The starting design is a 68-residue minibinder that lays two helices against a largely helical face of PhoU, a phosphate-specific transport system accessory protein from an Actinomycetes bacterium.

Target sequence: MSVTRSVFQDELDGISQSLVKLTEMVIISMSKATLAVLKSDLKLAEEVIADDVKIDEFQHEIDNRVIDIIARQQPVASDLRALVAALRMGSDLERMGDLAEHVAKLARRRHPESAVPAELIATVTAMGDAAEKITQKTGIVISTRDTELALQVDKDDDVMDTLHRELIAILIEPIWEHGIEAAIDLTLLGRYYERFADHAVSISRRVYFLVTGKYA

Starting binder: MSKEELIDRFEEISKEATDKFERRQDRIMDESDYEDDYGEDAEAYEDAKQAFQDYKETMEEKFRELLQ

Predicted starting complex, target first:
Amino acid sequence: MSVTRSVFQDELDGISQSLVKLTEMVIISMSKATLAVLKSDLKLAEEVIADDVKIDEFQHEIDNRVIDIIARQQPVASDLRALVAALRMGSDLERMGDLAEHVAKLARRRHPESAVPAELIATVTAMGDAAEKITQKTGIVISTRDTELALQVDKDDDVMDTLHRELIAILIEPIWEHGIEAAIDLTLLGRYYERFADHAVSISRRVYFLVTGKYA
Amino acid sequence: MSKEELIDRFEEISKEATDKFERRQDRIMDESDYEDDYGEDAEAYEDAKQAFQDYKETMEEKFRELLQ
């Protein structure tokens, strides 16, 4: 019993370490995608698109490990809940990778034109910074199960929401001079960042519930 | 319409349109034999192109209505 519990806990710790690694991969992907869209860097955009398969494969490896643990050890109650949460967090991270890929594809589609006009460079830069920071914090929440930090991730999402509204405010100005195609692309870009942050919040809320039994 | 009301209305419209587009993209990807840019699934590729075009047309219409 004690040895069996220790082995099971080691497997859970391994899953958590893999999820943290996946957050790091997703951060790199979104950081590169943001730079690609800001600089109209086709080569960097293609790199992000090509590298998304690595995120997908690693997420699948995590899923397979979780499913194998469930099949072999038939975990009960809280242990099963932790493994199911790991599956859901892996799914959230894979989706965050997809959103980073979407940003890169937008940069590629607009190339050689920039998708981000001068008056939006600061806002989009800040959105990329917010996405990185919230995901870094989410990784720490996964590894430490710090519930206070998990609640802080919810507040950090307010920063992204504010930036998204700033983007919209610029797009609807009567003096908007970049045309409707640019505005449509930037609308989609803003939604990609917003959804990216929402997934990070979802992960932190899952950890909060695992530790406290309460919803955040 | 105040500026804040215009922002709220635009945010609602864009959220609805982009969510619809992404759900349609997700369905196309789930039904495809290929995961990366639809591979050689010509029907999935054409469906994905149409989904994006429909999104653009919806947003173009809404922009005109809202910003007249």

The binder's first helix sets Ile7, Phe10 and Phe21 against a nonpolar strip that includes the target's Ile168, Ile172 and Leu188. Its acidic residues pair with the target's Arg95, Arg165, Arg191 and Arg195. From the second helix, Tyr55, Met59 and Phe63 gather around the target's Ile184.

All structures and binding outcomes here come from computational prediction, not experiment. Each step is compared with the parent sequence, the best design up to that point.

## Step 1: Positions 15, 35, 37 and 63

Lys15 to Arg, Glu35 to Leu, Asp37 to Glu and Phe63 to Trp together leave the ranking about the same, and the parent stays. Arg15 keeps a positive charge beside the target's Arg191, while loop positions 35 and 37 make no lasting contact before or after. Trp63 still meets the target's Ile180 and Ala183 but trades Ile184 for Leu171.

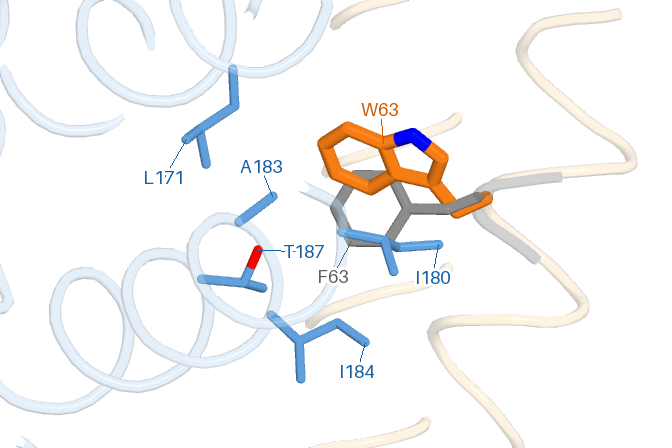
Phe63 to Trp near the target's Leu171, Ile180, Ala183, Ile184 and Thr187, with the old side chain gray, the new one orange and target residues blue. Each close-up shows one of several predicted models, with close polar atoms joined by dashes; the text follows the consensus of the predictions, so the two can differ.

## Step 2: Positions 11, 39, 55 and 56

Glu11 to Lys, Gly39 to Pro, Tyr55 to Arg and Lys56 to Phe are jointly predicted to impair binding and are dropped. No reliable pose emerges. The set removes the salt bridges from Glu11 and Lys56 to the target's Arg165 and Glu181, respectively, and puts a charge where Tyr55 lay against Ile184 and Leu188. Any of these could contribute.

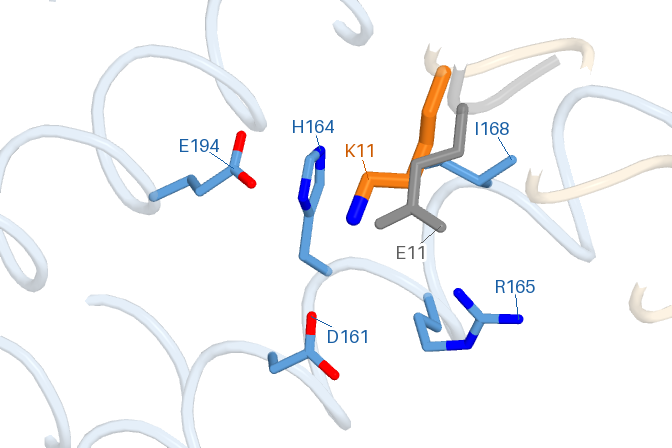
Glu11 to Lys, with the target's Asp161, His164, Arg165, Ile168 and Glu194.

## Step 3: Position 60

With Glu60 to Phe, predicted affinity decreases sharply, so Glu stays. Glu60 rests against the target's Ile180, which might seem to invite a nonpolar ring, yet the variant cannot be placed with confidence. That contact does not explain so large a loss.

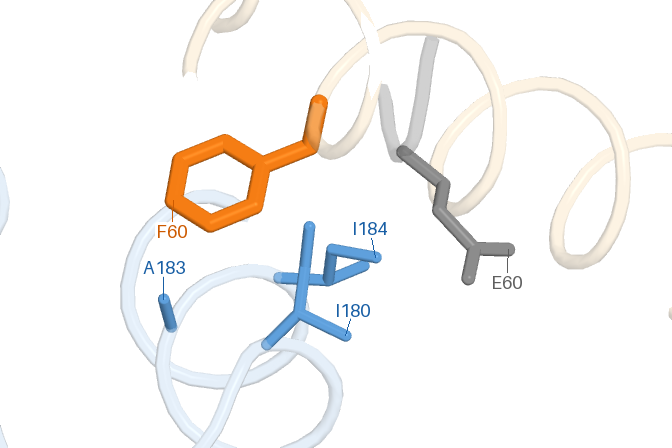
Glu60 to Phe, overlaid on the parent's pose beside the target's Ile180, Ala183 and Ile184.

## Step 4: Position 10

Phe10 to Lys ranks lower and is set aside. The ring sat among the target's Ile168, Leu171, Ile172 and Thr187, whereas the lysine finds no stable partner and the binder adopts another pose. Burying a charge in this mostly nonpolar patch is probably too costly.

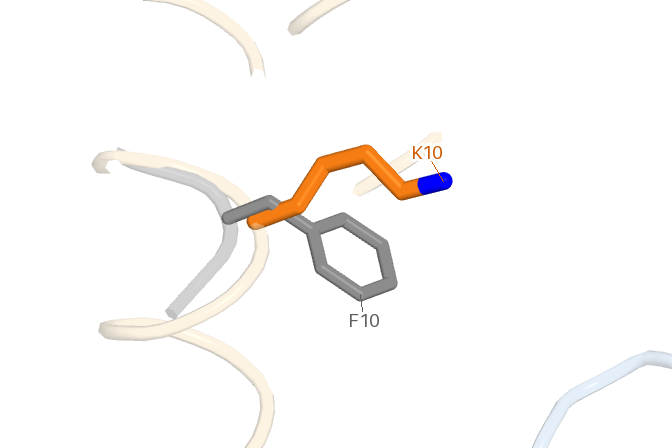
Phe10 to Lys, with the parent overlaid on the new pose and no target residue near enough to draw.

## Step 5: Position 10

Phe10 to Trp is predicted to diminish binding, and Phe is retained. Tryptophan is aromatic too, but its packing is unknown because the pose becomes uncertain. Its fused rings may be too bulky for the space by the target's Ile168 and Ile172.

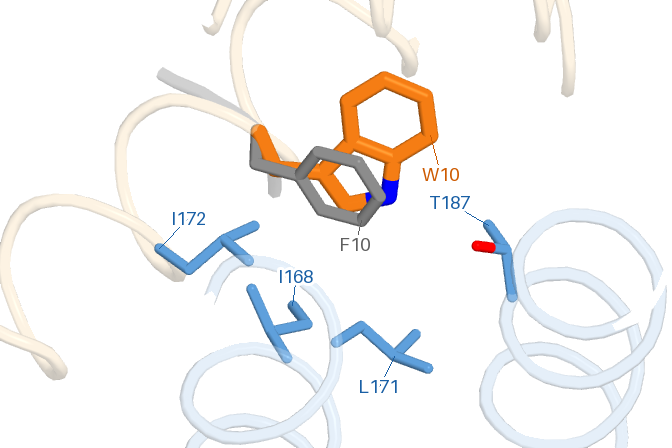
Phe10 to Trp, overlaid on the parent's pose with the target's Ile168, Leu171, Ile172 and Thr187.

## Step 6: Position 21

Phe21 to Tyr is predicted to improve binding and enters the parent sequence. Both rings lie against the target's Leu188, and the added hydroxyl shows no hydrogen bond to the target. Elsewhere, the binder's Glu60 moves near the like-charged Glu181 of the target. These contacts leave the gain unexplained.

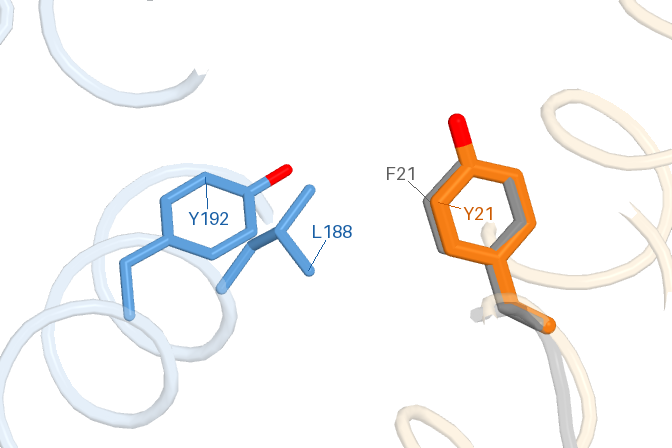
Phe21 to Tyr beside the target's Leu188 and Tyr192.

## Step 7: Position 18

Predicted affinity holds roughly steady with Thr18 to Ser, which is not adopted. Serine preserves the hydrogen bond to the target's Arg191 but, lacking a methyl group, gives up packing against Leu188 and Arg191. That packing seems to count for little.

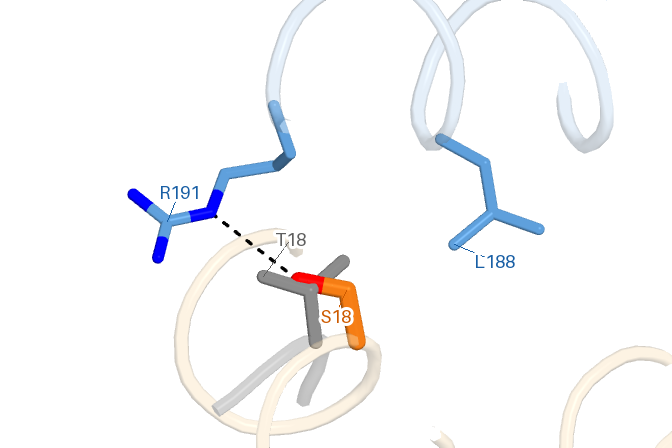
Thr18 to Ser, with the target's Leu188 and Arg191.

## Step 8: Position 36

Asp36 to Ser ranks about level with the parent, which remains in place. This loop aspartate lay near the target's Asp56, while serine makes no persistent contact. The binder's Glu60 also leaves the vicinity of the target's Glu181. Easing these like-charge approaches brings no evident benefit, perhaps because water screens them.

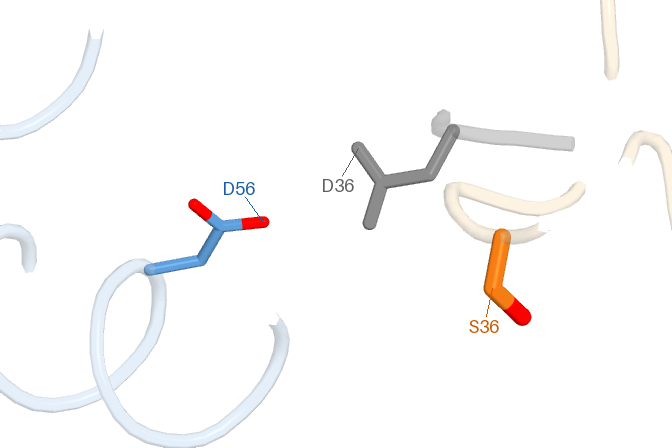
The binder's Asp36 to Ser near the target's Asp56.

## Step 9: Positions 7, 22, 56 and 63

A variant combining Ile7 to Gln, Glu22 to Phe, Lys56 to Ile and Phe63 to Tyr ranks far lower and is discarded. It has no dependable pose. Positions 7 and 63 become more polar where they faced nonpolar target residues. Position 22 can no longer form salt bridges with the target's Arg95 and Arg195, nor position 56 with Glu181. This step cannot apportion the blame.

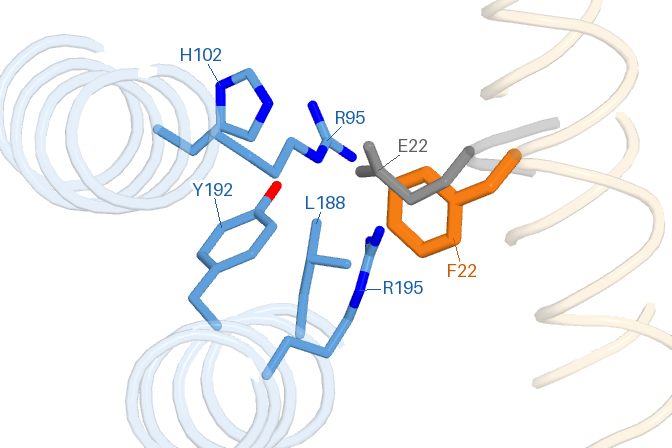
Glu22 to Phe, overlaid on the parent's pose with the target's Arg95, His102, Leu188, Tyr192 and Arg195.

## Step 10: Position 7

Ile7 to Leu is predicted to impair binding, so Ile remains. Leucine keeps the contacts with the target's Arg165, Ile168 and Ala169 and also reaches Ile172. The contacts alone do not account for the loss, though isoleucine's branch near the backbone may fit this surface more closely.

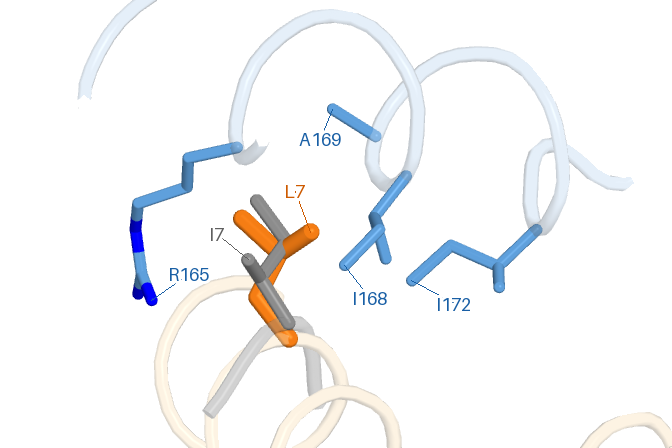
Ile7 to Leu among the target's Arg165, Ile168, Ala169 and Ile172.

## Step 11: Position 22

Glu22 to Phe, on its own, is predicted to boost binding and is carried forward. The salt bridges to the target's Arg95 and Arg195 give way to a ring nestled among Leu188, Arg191, Tyr192 and Arg195. Arginine's long stem and flat, charged end can both pack against aromatics, and this burial plausibly outweighs the lost ion pairs, even with the binder's Lys15 now near Arg191. The loss in step 9 therefore probably involves the other substitutions.

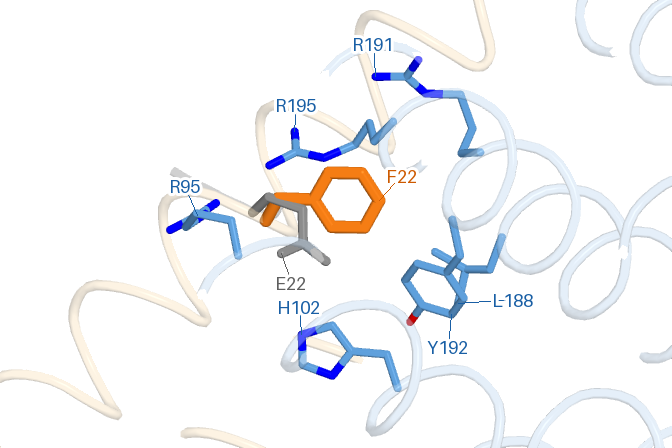
Glu22 to Phe, with the target's Arg95, His102, Leu188, Arg191, Tyr192 and Arg195.

## Step 12: Position 56

Lys56 to Arg makes little difference to predicted affinity and is not taken up here. Arginine maintains the salt bridge to the target's Glu181 and adds packing on Ile184, while the binder's Asp26 loses its pairing with the target's Arg95. Either basic residue appears to serve.

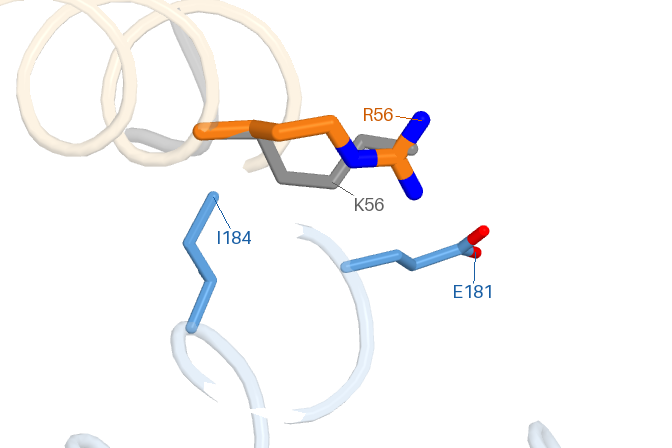
The binder's Lys56 to Arg beside the target's Glu181 and Ile184.

## Step 13: Position 52

With Phe52 to Leu the ranking barely moves, and the parent stands. The smaller side chain still touches the target's Arg109 but no longer Leu188. The binder's Lys56 gains a salt bridge to the target's Asp185 while approaching the like-charged Arg109. A ring seems dispensable at position 52.

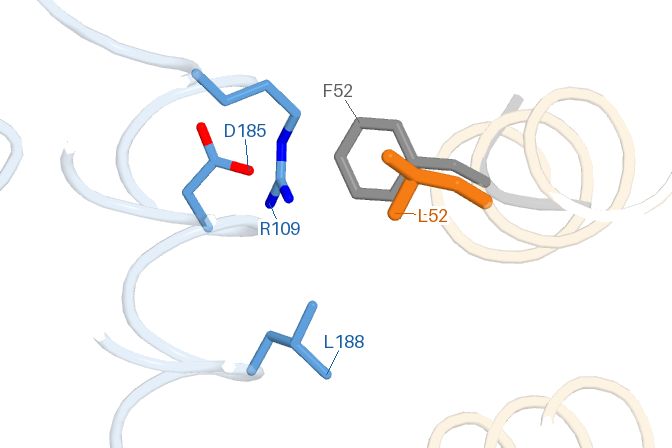
Phe52 to Leu, with the target's Arg109, Asp185 and Leu188.

## Step 14: Positions 10, 25, 55 and 56

Predicted affinity increases when Phe10 to Tyr, Gln25 to Met, Tyr55 to Phe and Lys56 to Arg are made together, and all four join the parent sequence. Tyr10 retains the packing on the target's Ile168, Ile172 and Thr187 and adds a hydrogen bond to Thr187. Unlike Lys or Trp, it offers a polar group while preserving phenylalanine's ring.

Phe55 stays against the target's Ile184 and Leu188 but loses the hydrogen bond to the Ile184 backbone. Gln25 only grazed the target's His102, and Met25 makes no lasting contact. Arg56, neutral by itself in step 12, still pairs with Glu181. The Tyr10 hydrogen bond is a plausible contributor, but the gain belongs to the group.

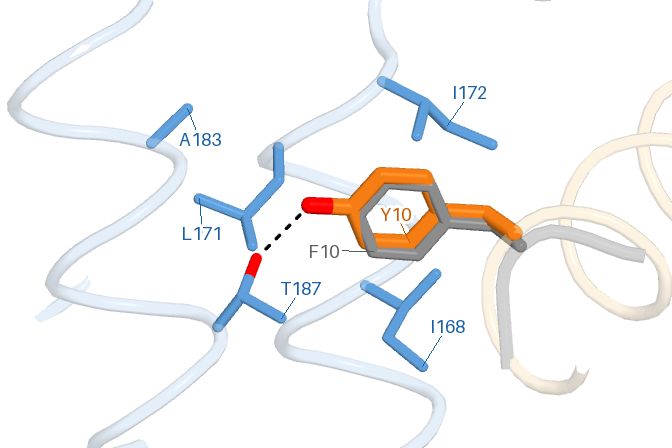
Phe10 to Tyr among the target's Ile168, Leu171, Ile172, Ala183 and Thr187.

## Step 15: Position 22

Phe22 to Val is predicted to diminish binding greatly, and Phe is kept. Valine touches the target's Tyr192 and Arg195 but falls short of Leu188 and Arg191. The binder's Thr18 exchanges its hydrogen bond to Arg191 for packing on Leu188, and its Asp26 hydrogen-bonds to the target's His102 while nearing Asp98. Taken with step 11, this suggests that the site rewards a large, flat side chain more than nonpolar character alone.

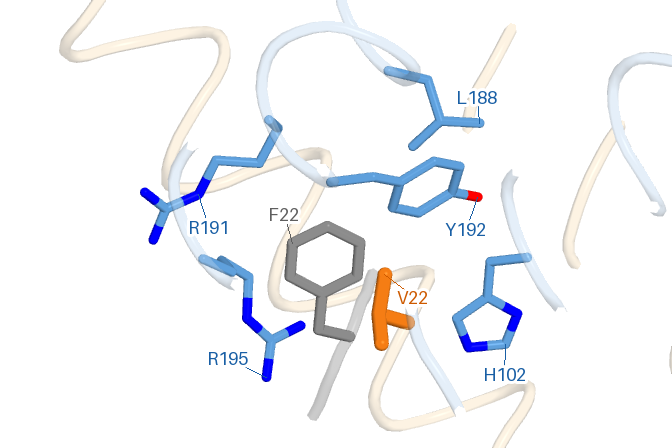
Phe22 to Val, with the target's His102, Leu188, Arg191, Tyr192 and Arg195.

## The resulting design

The best design comes from step 14 and ranks far higher than the start, with a confidently predicted interface. It carries Tyr10, Tyr21, Phe22, Met25, Phe55 and Arg56.

Final binder: MSKEELIDRYEEISKEATDKYFRRMDRIMDESDYEDDYGEDAEAYEDAKQAFQDFRETMEEKFRELLQ

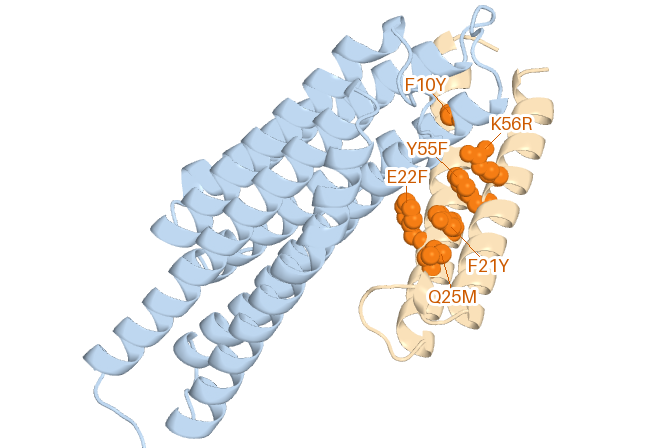
The whole complex, with the target pale blue, the binder pale orange and the side chains that differ from the start as orange spheres.

The predictions favor aromatic side chains along the target's nonpolar strip. Binder position 22 does best with Phe among the target's Leu188, Arg191, Tyr192 and Arg195, and position 21 prefers Tyr to Phe beside Leu188. Position 10 suits Phe or Tyr near the target's Ile168, Ile172 and Thr187, and position 7 prefers Ile to Leu. On the second helix, Phe55, Met59 and Phe63 cover the patch around the target's Ile180 and Ile184, though their separate contributions are untested.

Around this core, the favored design keeps acidic residues facing the target's Arg95, Arg165, Arg191 and Arg195, and Lys or Arg at position 56 facing Glu181. Ser18, Ser36 and Leu52 are each tolerated without gain. The predictions argue against Lys or Trp at position 10, Val at 22 and Phe at 60.